Interviewer: The target is a carboxymuconolactone decarboxylase family protein from Thermoplasmata, with this sequence: MKKDPEQQEEMERRLAEEEKIVGHVPVVHQILSDRPDMLLPNLDVSESMFAGEKVLPHKVKHLIALGAAVAGGSPYCIRAQMENAKMFGATEDEVLEALQIACYMGMTRGQSISFRVFADVFGKEYTE

The starting binder is a nanobody of 112 residues: EVQLVESGGGLVQAGGSLRLSCVASGILIGGYAIAWYRQPPGNERDWVATINRERLNYADSVKGRFTVSRDNAKNTLYLQMNSLEPEDTATYYCWDYLVRIWGQGTLVTVSS

Here is the predicted structure of the unmutated complex.
């Protein structure tokens, strides 16, 4: 299938810039570089949320991302997003509160799922 | 609000030196990649140098002549430019990779 020359050129430009700034092209982006039609939308999604001023303050965006990283259980993402939030002025107390909120959401999800299974296994009936 | 403000530009003779500053507000310098770019008159912006935590990276055209440094207490990035050449004439910008914003730029003119 013939690739779109404009997409190819744009992708190569954005990857070259990433390499200059970050020092390498991430493996995910290397893999997707055979598909500019997939890679360019991924980069645009990130830019639409994190580049420049949008609606949410940058601190808030990174605290939200931190919460998602806690839910996903990735120590690397947790560290990265915590460091980013700190760069935008998140205090120790704000970060700790965000962590507690994220952990609490995990706890209540576990309860919501497991308690319904409990009711089913033990033949209990409850109104939703 | 995140802002980057460049200063220190001016007119200098070939062989001379200048130090540029980029003062940041709304973001702490030193946590992620921040870079210097330059835009020669009538041309596109070109990458000059990056500091990413402890790693320094320079364009071939400026290696050995330019040095990037930072002062975290002042939240300021510096570009020390030595052995300046007329080809270094440009408006110099700092750019933060995390927020993807530019400063207003500072003009450097190198006369022969």
């Amino acid at each position: 299938m013939k690739k779109d020359p404009e997409q190819q050129e744009e992708m190569e430009r954005r990857l070259a810039e990433e390499e200059k700034i970050v020092g390498h092209v991430p493996v995910v982006h290397q893999i997707l570089s055979d598909r500019p039609d997939m890679l360019l939308p991924n980069l645009d999604v990130s830019e639409s949320m994190f580049a420049g001023e949008k609606v949410l303050p940058h601190k808030v965006k990174h605290l939200i991302a931190l919460g998602a990283a806690v839910a996903g259980g990735s120590p690397y993402c947790i560290r990265a997003q915590m460091e980013n939030a700190k760069m935008f002025g998140a205090t120790e107390d704000e970060v700790l509160e965000a962590l507690q909120i994220a952990c609490y959401m995990g706890m209540t999800r576990g309860q919501s799922i497991s308690f319904r299974v409990f009711a089913d296994v033990f033949g209990k009936e409850y109104t939703e | 609000e995140v802002q980057l403000v460049e200063s220190g530009g001016g007119l200098v003779q070939a062989g001379g030196s200048l130090r540029l500053s980029c003062v940041a507000s709304g973001i702490l310098i030193g946590g992620y990649a921040i870079a210097w770019y330059r835009q020669p008159p009538g041309n596109e912006r070109d990458w000059v140098a990056t500091i990413n935590r402890e790693r320094l990276n320079y364009a071939d055209s400026v290696k050995g002549r330019f040095t990037v440094s930072r002062d975290n207490a002042k939240n300021t990035l510096y570009l020390q430019m030595n052995s300046l050449e007329p080809e270094d004439t440009a408006t110099y910008y700092c750019w933060d990779y995390l927020v993807r914003i530019w400063g207003q730029g500072t003009l450097v003119t190198v006369s022969s």

Where on the target is the site?

Designer: It takes in the helical residues E17 to V22, E47, F50, H58, H62, E83, N84 and K86 to F88, plus the loop residues G23 and A51 to E53. Numbering is sequential along each chain and follows no antibody scheme. Every structure and binding effect here is computed, not measured. The starting nanobody, which has no reliably modelled position on the target, is our first reference, meaning the best design so far.

Interviewer: What does R55Y, in the binder's CDR2, do?

Designer: It is predicted to bind better and becomes the reference. The nanobody now has a defined position, with Y55 lying against target K20, V22 and G23 and hydrogen bonding to the backbone of K20. Tyrosine probably suits this helix end because it combines a flat packing surface with a hydroxyl that can reach exposed backbone.

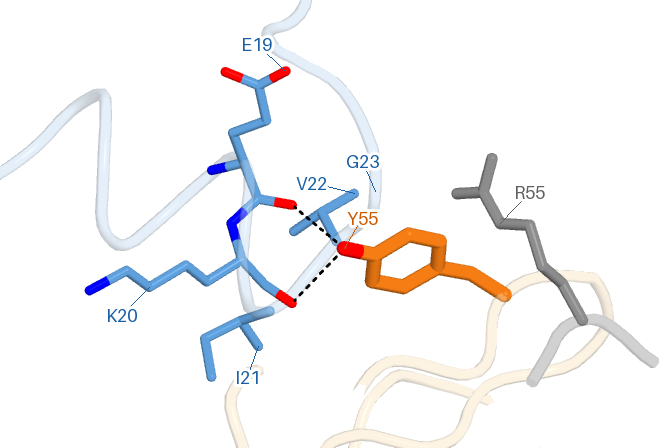
R55Y is shown beside target residues E19 to G23, with the old side chain gray, the new one orange and the target's residues blue. Here and below, any dashes link polar atoms that lie close in one sampled model; the discussion ignores those that don't recur across predictions.

Interviewer: And lysine at the same position, Y55K?

Designer: That mutant is predicted to bind worse, so Y55 stays. In place of the tyrosine's packing and hydrogen bond, there is once again no dependable binding arrangement. A flexible, positive side chain seems a poor substitute for the ring.

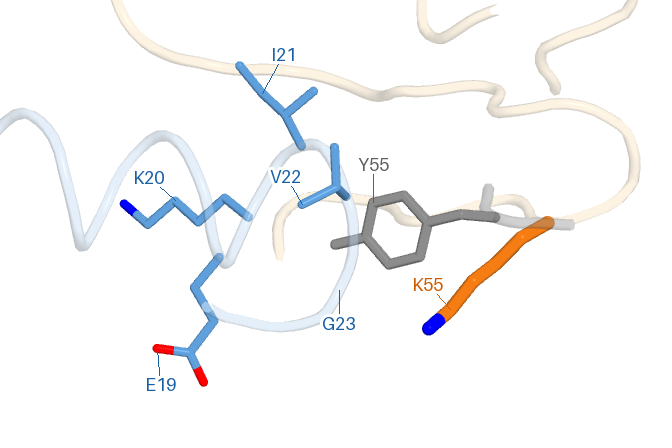
Y55K is shown with target residues E19 to G23.

Interviewer: How about R100L, in CDR3?

Designer: Predicted binding is far worse, and we keep the arginine. Binder R100 forms a salt bridge with target E47 and rests against E47 and A51, whereas the leucine mutant cannot be placed with confidence. Leucine offers no charge to complement the glutamate, which may explain the loss.

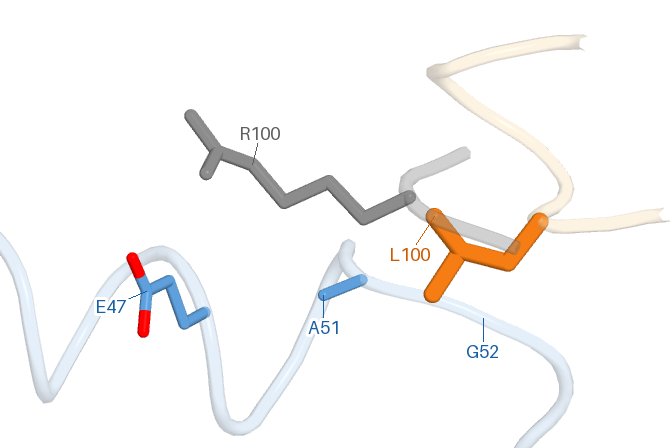
R100L is shown with target E47, A51 and G52.

Interviewer: What happens with G26V, in CDR1?

Designer: It is predicted to bind far worse, so G26 remains. The glycine only grazes target M87 and F88, yet with valine the nanobody has no clear placement. Such light contacts do not explain the drop. Perhaps the loop needs glycine's small size or backbone freedom.

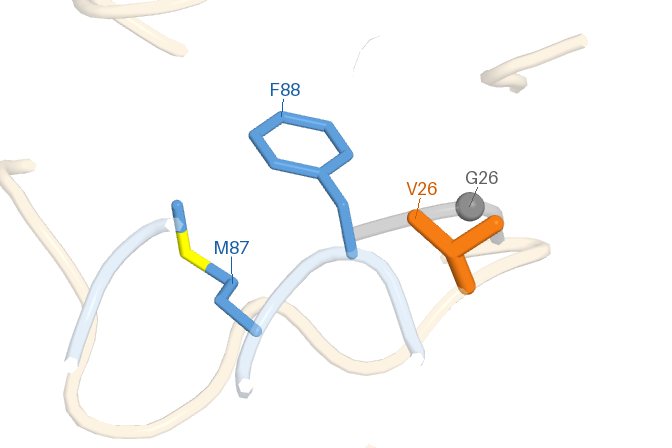
G26V is shown with target M87 and F88.

Interviewer: What about changing CDR1 and CDR3 together, with Y32D/L98M?

Designer: The pair is predicted to bind better, and both mutations are carried forward. Binder residue 32 still touches target M87, and residue 98 still meets target N84, M87 and F88. Elsewhere, binder N57 gains a hydrogen bond to the backbone of target K20, while binder Y37 leaves target I21. Flexible methionine might fit the hydrophobic patch more comfortably, but neither mutation can be credited separately.

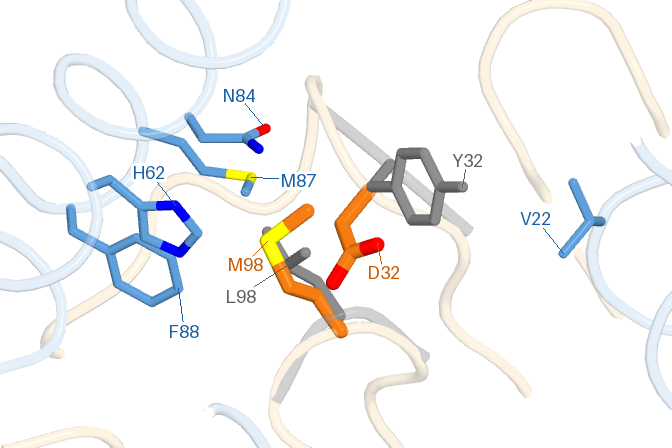
Y32D/L98M is shown with target V22, H62, N84, M87 and F88.

Interviewer: How does V99N, in CDR3, fare?

Designer: Far worse in predicted binding, so the reference stands. Binder V99 makes a backbone-to-backbone hydrogen bond with target G52 and sits against G52, H58 and F88. Asparagine keeps the F88 contact and hydrogen bonds to H58, but gives up G52. Binder V2 and L28 also come away from target F88 and M87, and the backbone of target K20 loses its bond to binder Y55 while gaining one to binder T50. The new polar contacts apparently cannot repay this wider disruption.

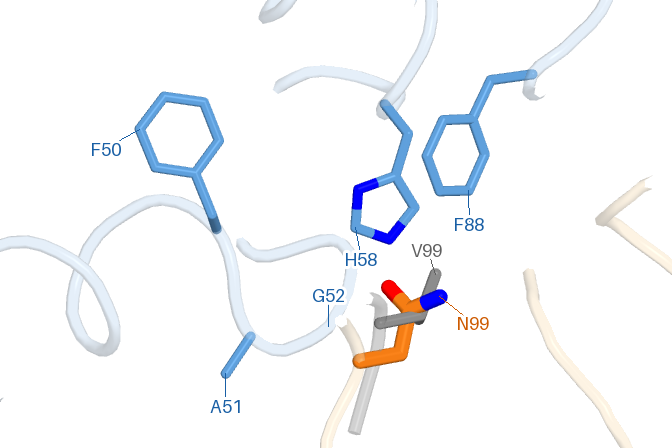
V99N is shown with target F50, A51, G52, H58 and F88.

Interviewer: Back in CDR2, what does Y55T give?

Designer: A mutant predicted to bind worse, which we set aside. In the current reference, Y55 hydrogen bonds to the backbone of target E19 and K20 and covers K20, V22 and G23. Threonine makes no lasting contact, probably because it is too short. Binder T50 replaces N57 in bonding to target K20, and binder Y37 returns to target I21, without making up the difference.

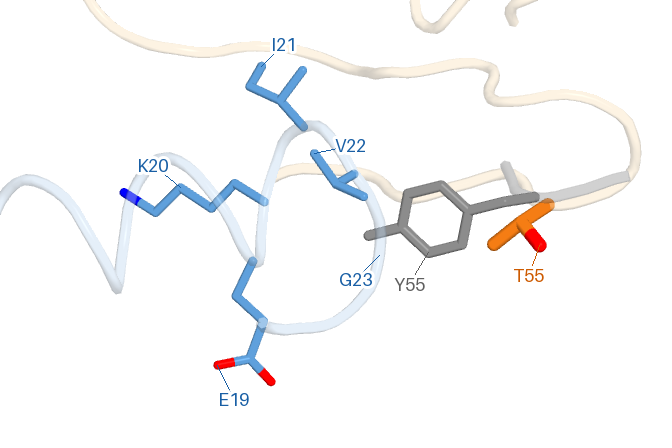
Y55T is shown with target residues E19 to G23.

Interviewer: And exchanging one aromatic for another in CDR3, Y97W?

Designer: This one is predicted to bind better, and W97 joins the reference. Tyrosine touches target I21 and V22; tryptophan keeps both and extends to E17 and E18. Its larger ring system covers more of the helix, which plausibly outweighs the loss of a salt bridge between binder R53 and target E83.

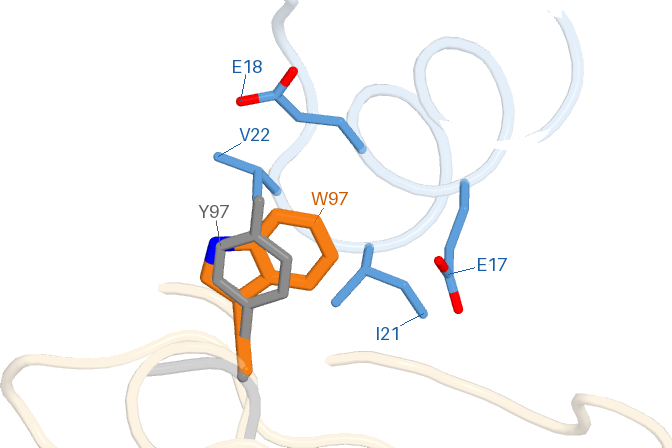
Y97W is shown with target E17, E18, I21 and V22.

Interviewer: What about a branched hydrophobic residue at 55, Y55I?

Designer: The prediction is worse binding, so tyrosine stays. Isoleucine keeps neither the backbone bonds nor steady packing along target E19 to G23. Binder T50 also loses a bond to the backbone of target I21, and binder M98 separates from target N84 and M87. Hydrophobicity alone seems insufficient here.

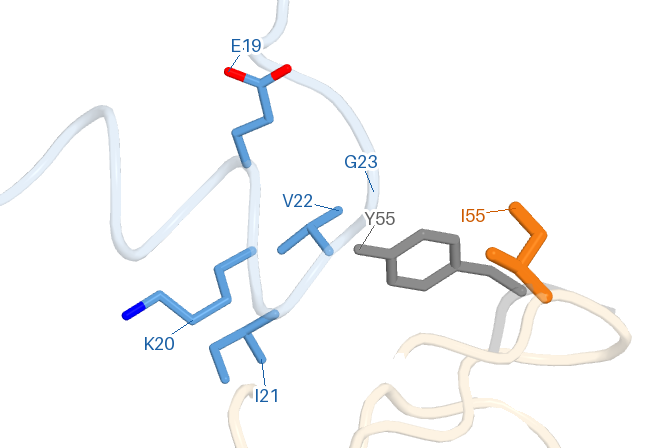
Y55I is shown with target residues E19 to G23.

Interviewer: How does R100K compare?

Designer: Predicted binding is essentially unchanged, and the reference keeps R100. Lysine still lies against target E47 and A51, though without the salt bridge, and binder Y37 gains a hydrogen bond to target E17. Set beside leucine, this suggests that a long, positive side chain matters more than that particular bridge.

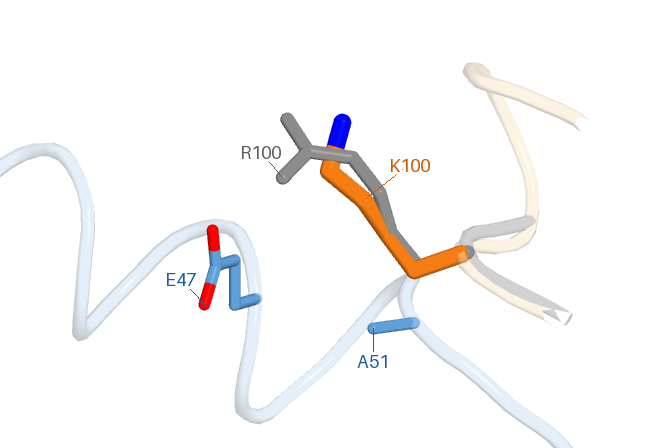
R100K is shown with target E47 and A51.

Interviewer: What does V99T do?

Designer: It is predicted to bind better and becomes the new reference. Threonine has valine's branched shape, with a hydroxyl replacing one methyl. It preserves the backbone bond to target G52 and the contacts with H58 and F88. Packing against G52 passes from residue 99 to binder I101, while binder T50 loses its bond to target I21. No new hydrogen bond accounts for the gain, so a subtle resettling of the loop is only a guess.

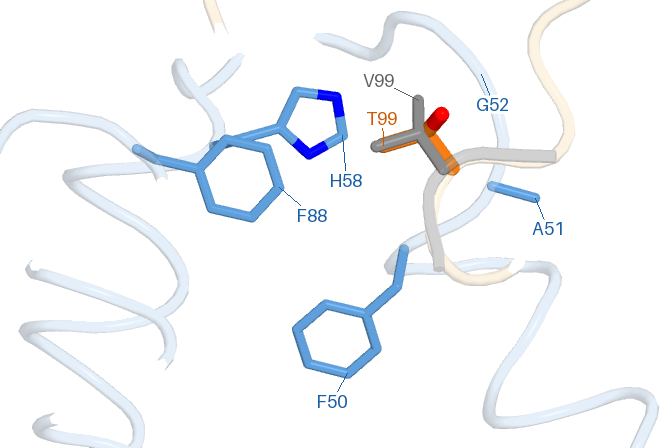
V99T is shown with target F50, A51, G52, H58 and F88.

Interviewer: And removing that side chain, with T99G?

Designer: Binding is expected to be worse, so T99 is retained. Glycine keeps the backbone bond to target G52 but loses the packing against H58 and F88, and binder I101 drifts off G52. The side chain appears to contribute something beyond the backbone pairing.

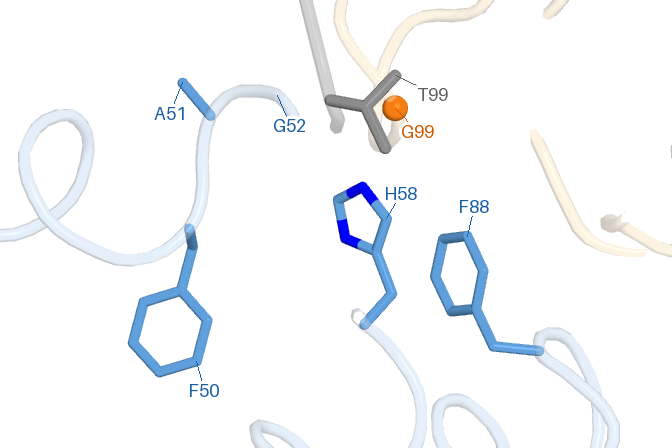
T99G is shown with target F50, A51, G52, H58 and F88.

Interviewer: What about A33I, in CDR1?

Designer: That is predicted to bind far worse, and alanine stays. A33 touches target I21, and isoleucine adds V22. However, binder Y55 loses its bond to target E19 and its packing against K20, and binder W97 loses target E17. The added bulk may wedge these aromatic residues away from the helix.

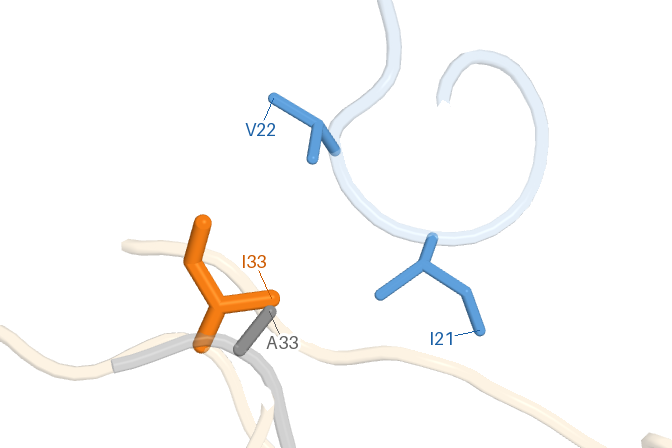
A33I is shown with target I21 and V22.

Interviewer: And G31V, in the same loop?

Designer: Predicted binding is worse, leaving G31 in place. Glycine just brushes target M87, while valine makes fuller contact with it. The contacts do not explain this outcome, although valine could strain the loop's backbone.

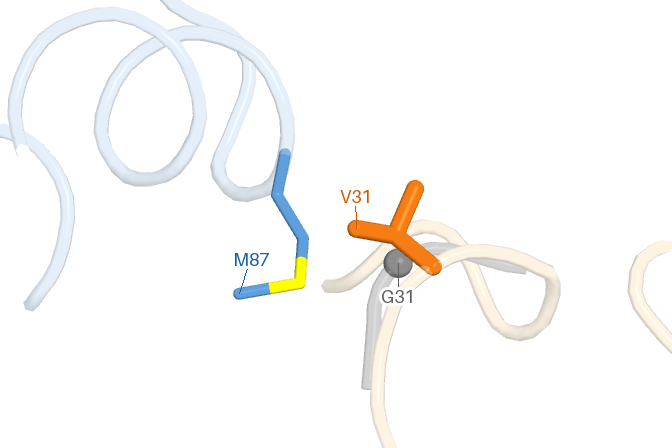
G31V is shown with target M87.

Interviewer: How does the double mutant Y55N/R100N do?

Designer: It is predicted to bind far worse, and neither mutation is kept. The reference holds target E19 to G23 through Y55, and target E47 and A51 through R100, but the mutant yields no trustworthy complex. It removes both a ring and a positive charge, and their shares of the loss cannot be separated.

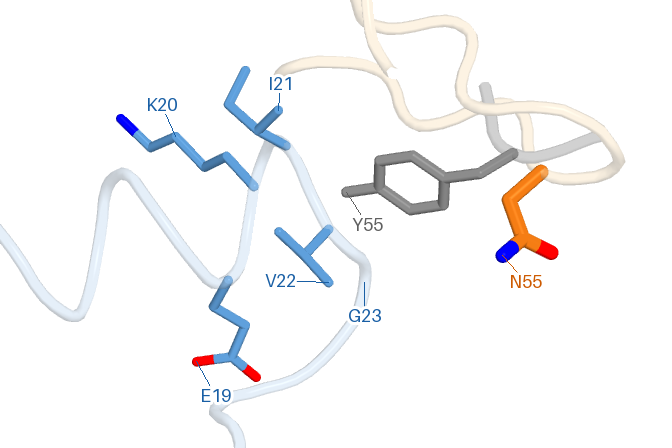
Y55N is shown with target residues E19 to G23.

Interviewer: And D32S/Y55R?

Designer: The pair is predicted to bind worse, so the reference is unchanged. Serine hardly reaches target M87, which the aspartate leans on. Arginine only skims target V22 and G23, without tyrosine's backbone bonds. Binder A33 and W47 both lose target I21. A new hydrogen bond from binder Y37 to target E17 and a salt bridge from binder R53 to target E83 apparently do not compensate.

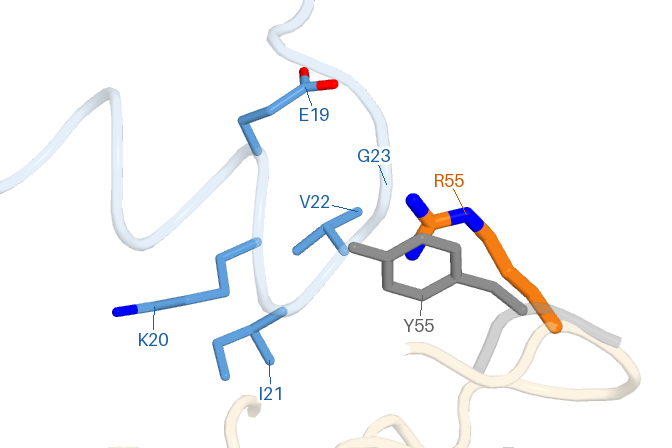
Y55R is shown with target residues E19 to G23.

Interviewer: What does Y55R do by itself?

Designer: It too is predicted to bind worse, and Y55 remains. The tyrosine's packing and hydrogen bonds give way to a glancing contact with target G23. Restoring the starting arginine is therefore enough to lower predicted binding without any change at 32.

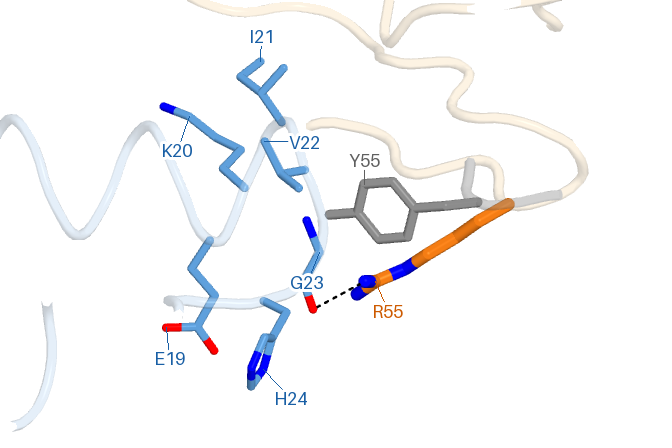
Y55R is shown with target residues E19 to H24.

Interviewer: What about an aromatic at 99, T99F?

Designer: Modelled binding is far worse, so threonine stays. Phenylalanine keeps the backbone bond to target G52 and the contacts with H58 and F88, and it adds M87. But binder D32 loses target M87, binder M98 loses target F88, and binder I101 loses target G52. The ring seems to make room by displacing other binder residues.

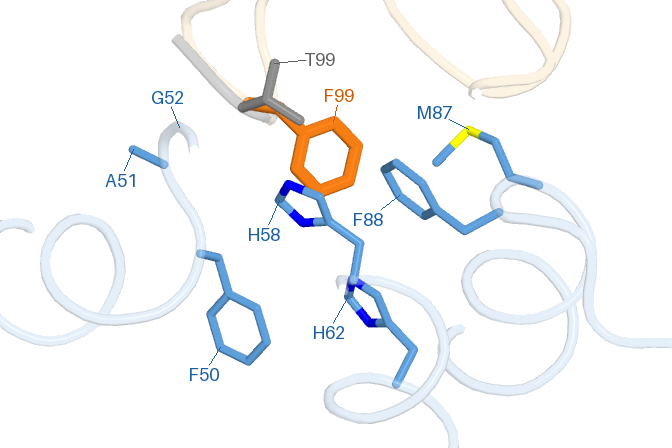
T99F is shown with target F50, A51, G52, H58, H62, M87 and F88.

Interviewer: How does G26P/T99V fare?

Designer: It is predicted to bind far worse, and neither mutation is adopted. Residue 26 trades a faint contact with target F88 for one with M87, while valine keeps threonine's contacts with target G52, H58 and F88. Binder I27 loses target M87, and binder M98 loses target F88. Valine undoes an earlier gain, and rigid proline may add to the cost by distorting CDR1, though there is no mutant with proline alone.

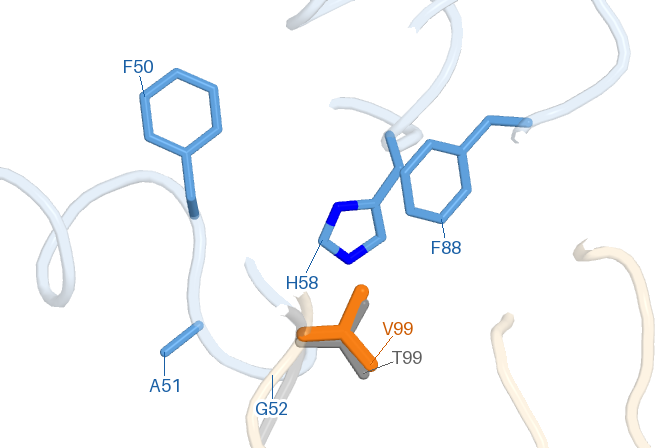
T99V is shown with target F50, A51, G52, H58 and F88.

Interviewer: Which design comes out best overall?

Designer: The one carrying Y32D/R55Y/Y97W/L98M/V99T. It is predicted to bind far better than the start, with a confidently modelled interface. Its sequence is: EVQLVESGGGLVQAGGSLRLSCVASGILIGGDAIAWYRQPPGNERDWVATINREYLNYADSVKGRFTVSRDNAKNTLYLQMNSLEPEDTATYYCWDWMTRIWGQGTLVTVSS

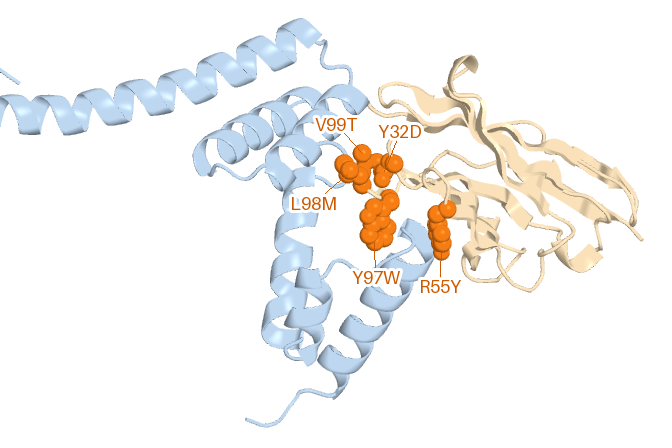
The whole final complex is shown with the target pale blue, the binder pale orange and the side chains that differ from the start as orange spheres.

Interviewer: So what does this target want from a binder?

Designer: Along target E17 to G23, the predictions favor two aromatics: tyrosine at binder position 55 to pack and bond to the backbone, and tryptophan at 97 to cover the helix. A small residue at 33 appears to leave room for both.

Around target M87 and F88, they favor packing from CDR1 and position 98, with binder D32 and M98 supported only as a pair. Position 99 does best with a small branched side chain, preferably threonine, that touches target H58 and F88 while its backbone pairs with G52. At 100, they favor arginine or lysine facing target E47.

They argue against replacing binder Y55, putting leucine at 100, or choosing glycine, asparagine or phenylalanine at 99. They also discourage enlarging binder G26, G31 or A33, even where a bigger side chain touches more of the target.